Questions and answers on a nanobody against an EthD domain-containing protein

The target is an EthD domain-containing protein from Bacteria; its sequence, which may be one domain of the whole protein, is MFTIRATYIPKDDMYFDKEYYVTHHLPLAKKLLSGHVNYIKLYAEFGTRVMMSENEFRSPGVFVLLVNSKTDVDDFNAFRTSDDVKPLRDDIKNYTNCVPEWTVAEVVM
The starting binder, a nanobody numbered sequentially along the chain, is QVQLQESGGGLVQAGGSLRLSCAASGTTISTYALGWYRQAPGKERELVAGINTIGRTYYADSVKSRFTISRDNAKNTVYLQMNSLKPEDTAVYYCAAFDSSGDFRRYWGQGTQVTVSS

The two are predicted to dock like this:
Amino acid sequence: MFTIRATYIPKDDMYFDKEYYVTHHLPLAKKLLSGHVNYIKLYAEFGTRVMMSENEFRSPGVFVLLVNSKTDVDDFNAFRTSDDVKPLRDDIKNYTNCVPEWTVAEVVM
Amino acid sequence: QVQLQESGGGLVQAGGSLRLSCAASGTTISTYALGWYRQAPGKERELVAGINTIGRTYYADSVKSRFTISRDNAKNTVYLQMNSLKPEDTAVYYCAAFDSSGDFRRYWGQGTQVTVSS
């Protein structure tokens, strides 16, 4: 299994509209992914901070996709580099001025 | 190419009002998130107000209830109504347009000076 993450990088002038993200962006993501990527779980995390280091702020928002295999990661990368991602990318400006960093990790359970 | 031009800055007494305008050319603003920033001498540029493509607004705590951002897509213009002005509002005010397609580019105006006298 693998997690695919978009972590929004904080900056001094940042804003992140959580209400817009939950009510508009996440439903749009679920709709557009459902024809391109098989995923186990799709969720978001808000207000990520360090637990042990005076709660240092790390990110206003994180998108997480749990997928079954490397093939599902490749399918997501194909979607993300295609024209079909454009409605999701264009919508980012409606909830944040932060740029996402994309990562992938192997999951062992 | 997106070009932004601010106007409406100037000198005003404390407690007064100003309306800033930002006219866009080279594109239509309807697909952009829009904002006003300010930079006082010796300070970092800060986001003052923002408005997204569906009309949701953001305000910094320091200007909340005193300032109002609005957009007029038909006139290709964004506004900042500034009421109950304070000396601390003295800064250069910048209009910004943001599109998250492609490289997450932000376009800036040249700035307009607002000076609030006590």
């Amino acid at each position: 299994m693998f997690t695919i993450r978009a972590t929004y990088i904080p900056k001094d002038d940042m804003y992140f509209d959580k209400e817009y993200y939950v009510t508009h962006h996440l439903p749009l993501a679920k709709k557009l992914l459902s024809g391109h990527v098989n995923y186990i779980k799709l969720y978001a995390e808000f207000g990520t901070r360090v637990m042990m280091s005076e709660n240092e702020f790390r990110s206003p928002g994180v998108f997480v996709l749990l997928v079954n295999s490397k093939t599902d990661v490749d399918d997501f990368n194909a979607f993300r580099t295609s024209d079909d991602v454009k409605p999701l990318r264009d919508d980012i400006k409606n909830y944040t001025n932060c740029v996402p960093e994309w990562t992938v990790a192997e999951v062992v359970m | 190419q997106v070009q932004l031009q601010e106007s409406g800055g100037g000198l005003v007494q404390a407690g007064g009002s100003l309306r800033l305008s930002c006219a866009a050319s080279g594109t239509t603003i309807s697909t952009y998130a829009l904002g006003w920033y300010r930079q006082a001498p010796g300070k970092e540029r800060e986001l003052v107000a923002g408005i997204n493509t569906i009309g949701r607004t953001y305000y910094a705590d320091s200007v909340k209830s005193r300032f109002t951002i609005s957009r007029d897509n038909a006139k290709n213009t964004v506004y900042l109504q500034m009421n109950s002005l304070k000396p601390e509002d003295t800064a250069v005010y910048y209009c910004a347009a943001f599109d998250s397609s492609g490289d997450f580019r932000r376009y800036w105006g040249q700035g307009t000076q607002v000076t609030v006298s006590s």
The structures here are computed, and so are the shifts in binding, which a model estimates from predicted interfaces; nothing has been measured.

Does S101->T strengthen how the binder holds onto the target? No, binding is predicted to get much weaker, so the parent stays as it is. S101 sits in CDR3, where it makes only slight contact with the target's R89 and D90. With T101 the model no longer gives a trustworthy placement, so there are no new contacts to compare. Threonine keeps the hydroxyl and is only a little larger, so crowding is a possible reason, but the old contacts do not explain so large a drop.

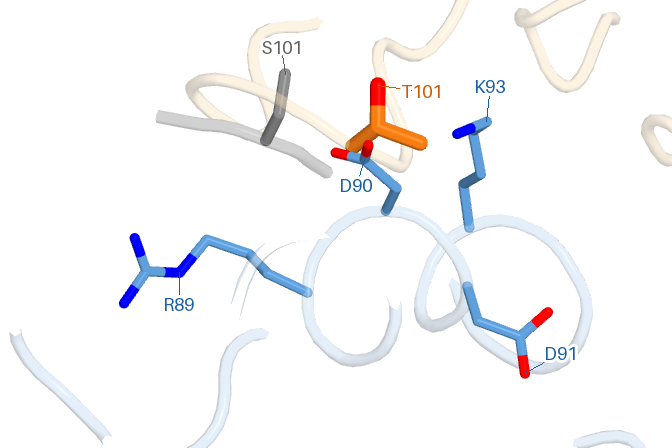
S101->T laid onto the parent's pose, with the new side chain in orange, the old one in gray, and target residues R89, D90, D91 and K93 in blue. Here and below, any dashes link polar atoms that lie close in one sampled model; a bond that most other predictions lack is treated as absent in the text.

In a hypothetical where the parent acquires Y32->H/A33->P/R56->K, which direction would binding move? Sharply downward, by the prediction, and none of the three is kept. In the parent, Y32 in CDR1 lightly touches the target's K93, and its neighbor A33 packs against that same lysine. R56 in CDR2 forms salt bridges with D17 and E19 and lies against Y20. The variant has no reliable predicted pose. Lysine preserves the positive charge at 56, while proline restricts the backbone at 33, but the three arrive together and the blame cannot be divided.

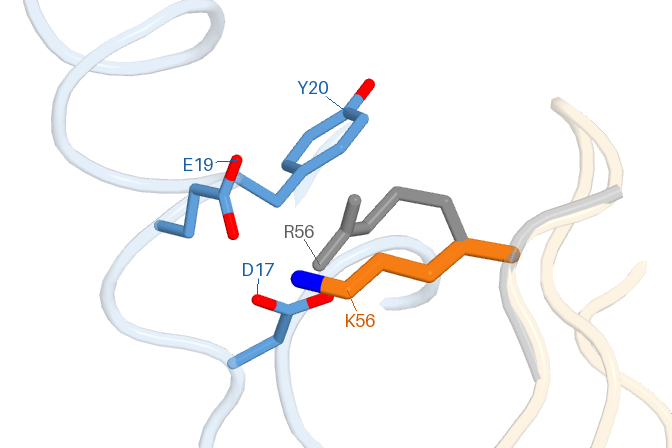
The R56->K part of the variant, laid onto the parent's pose beside target residues D17, E19 and Y20.

Is the S101->E variant the better binder here? No, it is predicted to be worse, and the parent keeps its serine. This is the CDR3 position that only grazes the target's R89 and D90. Glutamate is longer and negatively charged, and its placement cannot be trusted either. Since uncharged threonine also fares badly here, charge alone is unlikely to be the whole story; limited room for a bigger side chain would fit both results.

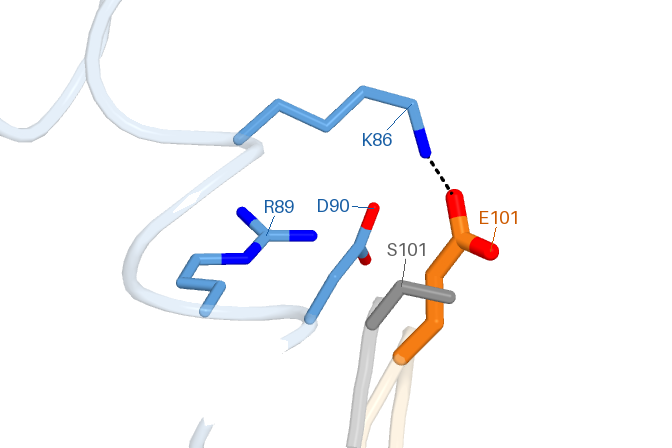
S101->E in close-up, with target residues K86, R89 and D90.

If you tried Y58->M in the binder, what outcome for binding would you anticipate? An improvement, according to the model, and M58 becomes part of the parent. Y58, in CDR2, packs on the target's Y15. Methionine keeps that contact and also packs on D17. A plausible reason is that its flexible, largely nonpolar side chain can lie against the tyrosine ring while still reaching the neighboring loop residue.

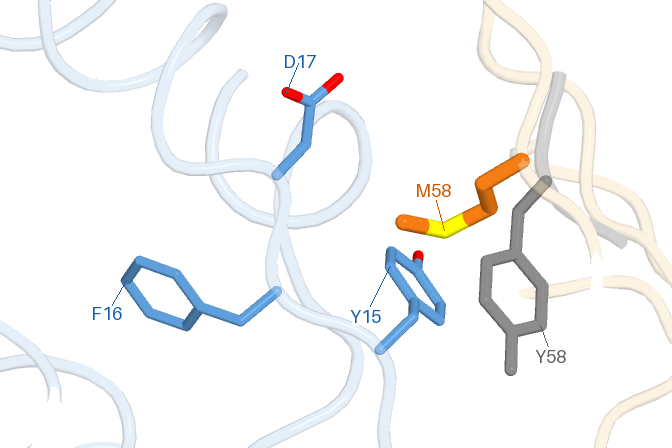
Y58->M in close-up, with target residues Y15, F16 and D17.

True or false: the N52->S variant binds the target less tightly than the parent does. True, it is predicted to bind far less tightly, so N52 remains. This CDR2 asparagine uses its side chain to hydrogen-bond with the backbone of the target's N94, and it packs on N94 as well. For S52 the model offers no dependable pose. Serine is also polar but shorter, so it may fail to span the same distance.

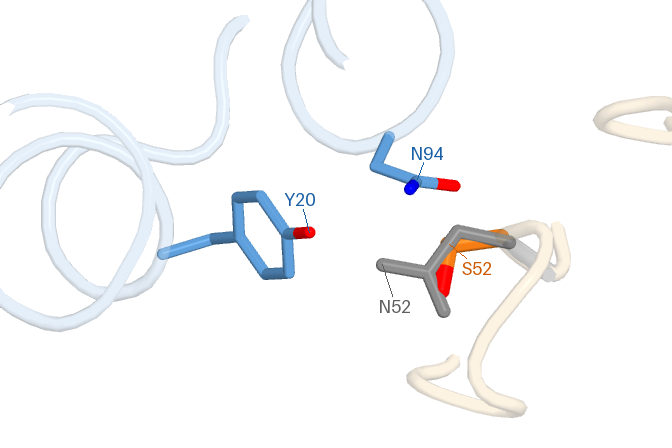
N52->S laid onto the parent's pose, with target residues Y20 and N94.

Does S100->F strengthen the binder's hold on the target? No, the model expects a large loss, and the replacement is dropped. S100 is a busy CDR3 residue: its side chain hydrogen-bonds to the backbone of the target's R89, D90 and K93, and it packs on I92 and K93. Phenylalanine leaves the complex without a credible placement. It is much bulkier and its side chain cannot form ordinary hydrogen bonds, so either property could be the cause.

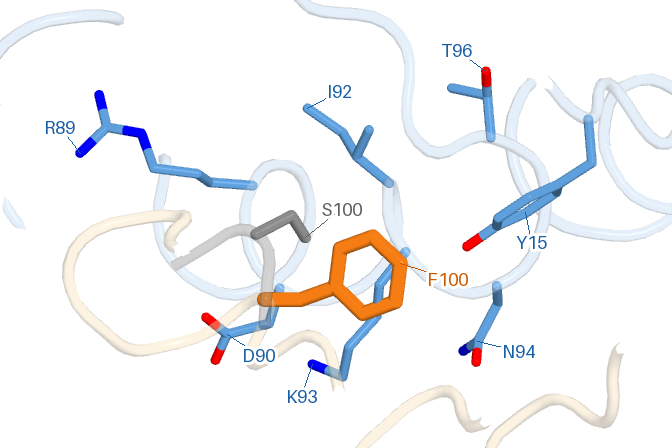
S100->F laid onto the parent's pose, among target residues Y15, R89, D90, I92, K93, N94 and T96.

Suppose the parent acquires R56->E: which way would binding move? Strongly downward, as predicted, and R56 is retained. The arginine's salt bridges to the target's D17 and E19 depend on opposite charges. Glutamate brings a third negative charge to that acidic patch, and the predicted pose is no longer reliable. Repulsion is the likely reason.

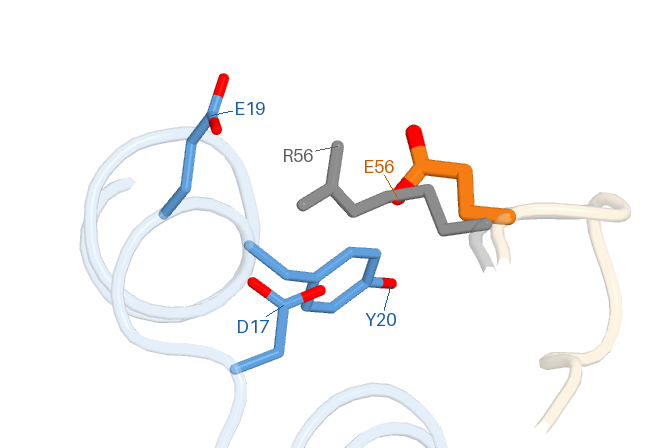
R56->E laid onto the parent's pose, facing target residues D17, E19 and Y20.

Is the R106->Y variant predicted to be the better binder? Yes, predicted better, and Y106 joins M58 in the parent. R106, near the end of CDR3, has a salt bridge with the target's D13 but also sits close to K11, a like charge. Tyrosine gives up the salt bridge and instead hydrogen-bonds to and packs on N97. Relief from the crowding of positive charges probably helps, though the new N97 contacts may contribute too.

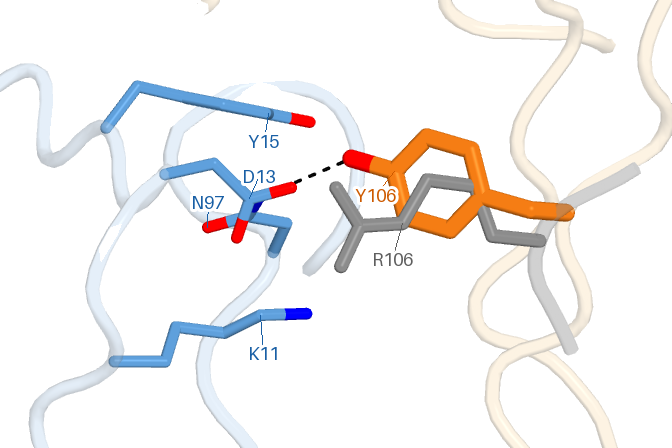
R106->Y in close-up, with target residues K11, D13, Y15 and N97.

If you tried A33->S, what would you anticipate for binding? A decline, the model says, so A33 stays. The outcome is instructive because the contacts look richer: S33 still packs on the target's K93, as alanine does, and its side chain adds a hydrogen bond to the K93 backbone. The listed contacts do not explain the loss. An extra hydrogen bond in a model is no guarantee of a better predicted binder.

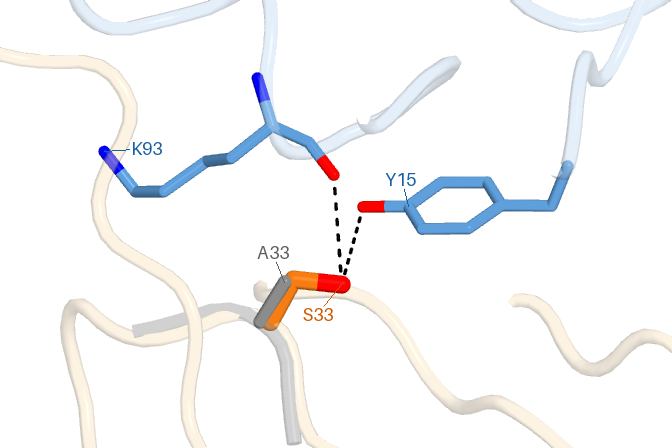
A33->S in close-up, with target residues Y15 and K93.

True or false: the F104->I variant binds less tightly than the parent. True, by prediction it is the weaker binder, and F104 is kept. This CDR3 phenylalanine packs on the target's I92, C98, V99 and P100. Isoleucine, placed there alone, only skims C98 and V99. It is still hydrophobic but smaller and has no aromatic ring, so it probably covers less of this nonpolar surface.

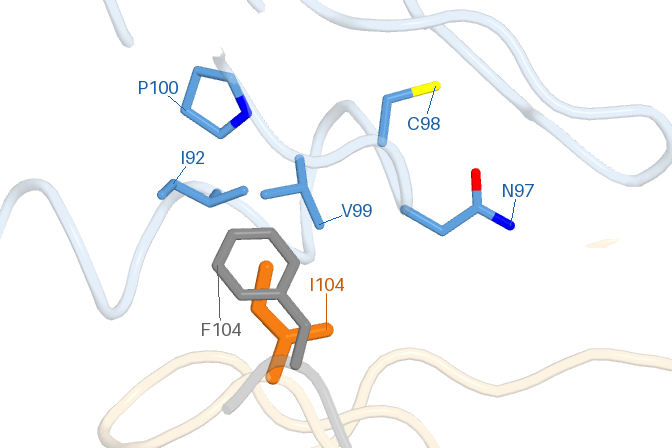
F104->I in close-up, with target residues I92, N97, C98, V99 and P100.

Does S100->V help the binder hold on? No, binding is predicted to fall steeply, and the serine remains. Valine is far smaller than phenylalanine, yet it too yields no pose worth trusting. What the two share is a side chain unable to hydrogen-bond to the backbone of the target's R89, D90 and K93. Loss of that polar link is therefore a reasonable explanation for both.

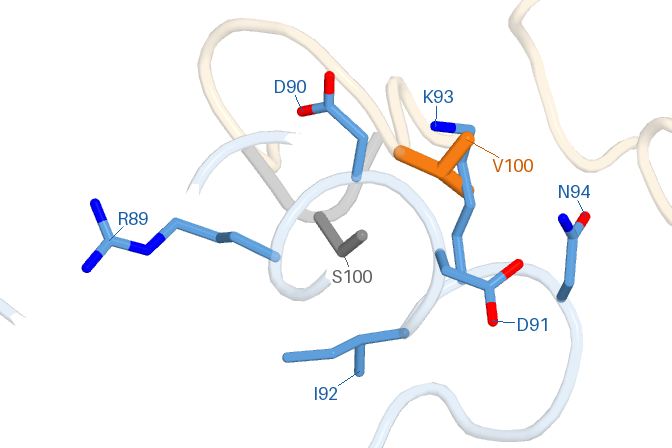
S100->V laid onto the parent's pose, with target residues R89, D90, D91, I92, K93 and N94.

In a hypothetical where the parent takes on R56->W, where would binding go? Probably nowhere; the prediction is flat, and the parent keeps R56. Tryptophan loses the salt bridges to the target's D17 and E19 but still packs on E19 and Y20. Its broad aromatic surface may make up for the missing charge. Set beside glutamate at this position, the result suggests that a positive charge is dispensable but a negative one is harmful.

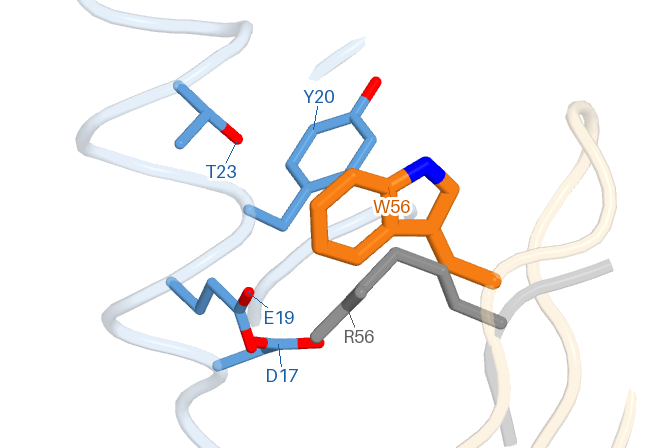
R56->W in close-up, with target residues D17, E19, Y20 and T23.

Is the T53->S variant predicted to be better? No, it is predicted to be much worse, and T53 stays. In CDR2, T53 hydrogen-bonds to the target's N94 through both its backbone and its side chain, and packs on N94. Serine keeps both hydrogen bonds but loses the packing, which fits its missing methyl group. Elsewhere, the binder's I54 loses its packing on H24 and D99 its salt bridge with K93. Those wider losses may explain why so small a replacement costs so much.

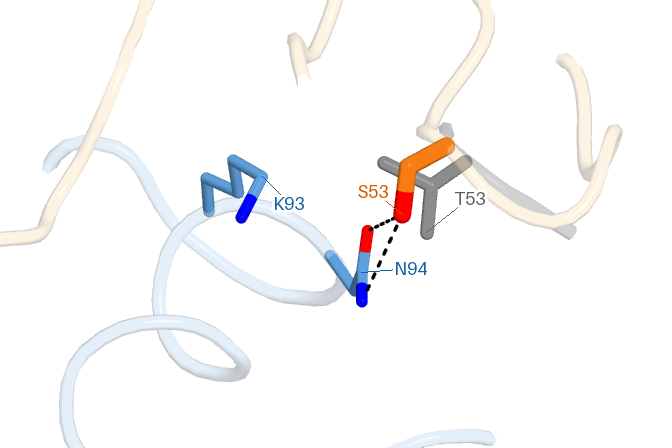
T53->S in close-up, with target residues K93 and N94.

What would you anticipate from I54->Y? Essentially no change, on the model's estimate, and I54 is retained. The isoleucine, in CDR2, packs on the target's Y20 and H24. Tyrosine keeps Y20, gives up H24 and picks up N94. One contact seems to be exchanged for another, and the site appears to accept either an aliphatic or an aromatic side chain.

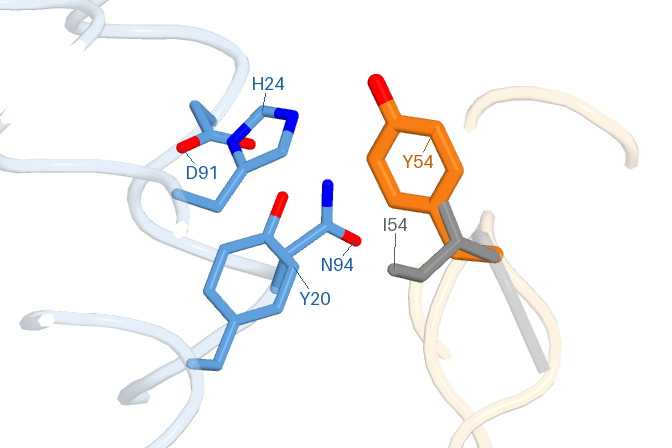
I54->Y in close-up, with target residues Y20, H24, D91 and N94.

True or false: the N52->G variant binds less tightly than the parent. True, and the predicted drop is large, so N52 is kept again. Glycine has no side chain to hydrogen-bond with the backbone of the target's N94 or to pack on that residue, and the variant has no believable pose. Along with the serine result, this suggests that the reach of asparagine matters, not just its polarity.

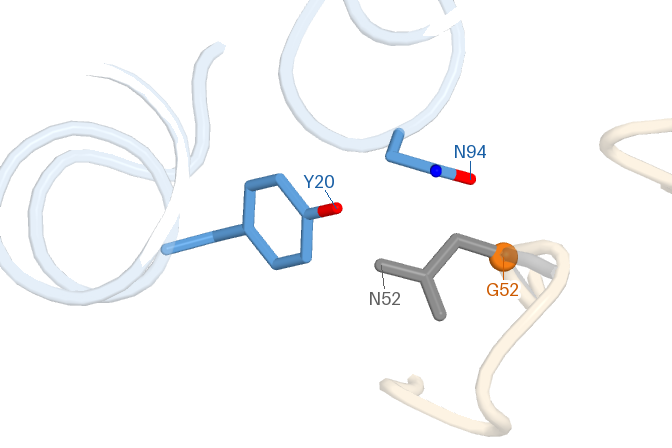
N52->G laid onto the parent's pose, with target residues Y20 and N94.

Does Y106->M strengthen binding? No, it is predicted to stay roughly where it was, and Y106 remains in the parent. Methionine loses the hydrogen bond to the target's N97 and only lightly touches K11, D13 and N97. Other binder residues shift: Y37 hydrogen-bonds to the backbone of D13, T53 packs on K93 and M58 on D17, while L47 leaves Y15. These gains may offset the losses. Like tyrosine, methionine avoids placing a positive charge near K11.

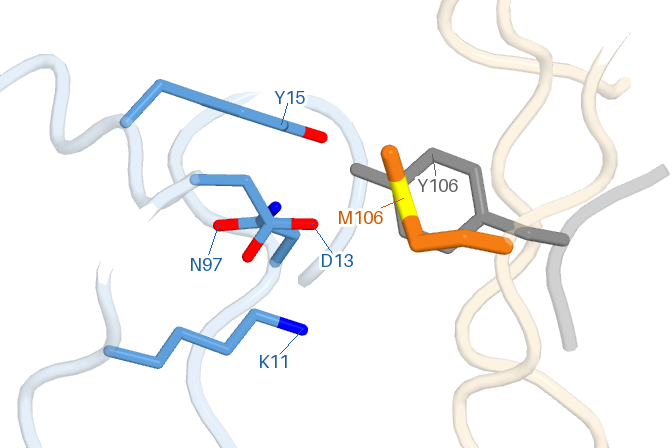
Y106->M in close-up, with target residues K11, D13, Y15 and N97.

If the parent acquires R56->W/F104->I/Y106->Q, which direction would binding move? Upward, the model predicts, and all three are carried forward. W56 now hydrogen-bonds to the target's D17 and packs on E19, Y20 and H24. I104 packs on I92, N97 and V99, and Q106 hydrogen-bonds to K11 and N97. Around them, the binder's Y37 hydrogen-bonds to the D13 backbone, R45 packs on D13 and M58 on D17. L47 loses Y15, F98 loses K93, and D99 is no longer close to the like-charged D90. Alone, R56->W was neutral and F104->I was worse, while Y106->Q was never tried by itself. The gain therefore belongs to the combination.

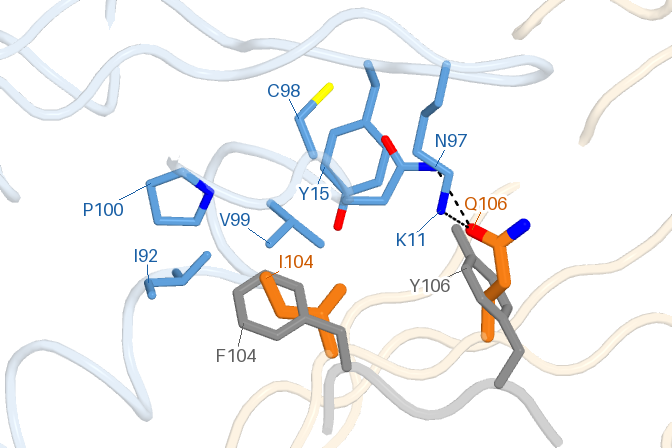
The F104->I/Y106->Q part of the variant, with target residues K11, Y15, I92, N97, C98, V99 and P100.

The best design overall is this triple variant, which also carries Y58->M and is predicted to bind far better than the starting nanobody: QVQLQESGGGLVQAGGSLRLSCAASGTTISTYALGWYRQAPGKERELVAGINTIGWTMYADSVKSRFTISRDNAKNTVYLQMNSLKPEDTAVYYCAAFDSSGDIRQYWGQGTQVTVSS

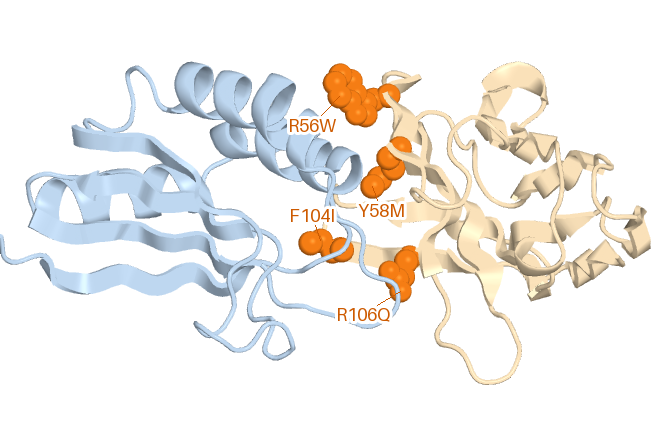
The whole final complex, with the target in pale blue, the binder in pale orange, and the side chains that differ from the start as orange spheres.

What does this target want from a binder? The predictions favor keeping N52 and T53 against the target's N94, and a small, hydrogen-bonding serine at 100 to meet the backbone of R89, D90 and K93. Serine at 101 and alanine at 33 are also best left alone, although the contacts do not fully say why. Position 58 favors methionine over tyrosine, beside Y15 and D17. Position 54 accepts isoleucine or tyrosine against Y20.

At 56, near D17 and E19, arginine and tryptophan serve about equally well on their own, but an acid should be avoided. At 106, near K11, the predictions favor an uncharged side chain over arginine; glutamine looks promising, but only as part of a combination. At 104 the nonpolar surface calls for a hydrophobic side chain: phenylalanine is the safer single choice, and isoleucine does well only alongside W56 and Q106. That is a reason to retest a replacement when its neighbors change.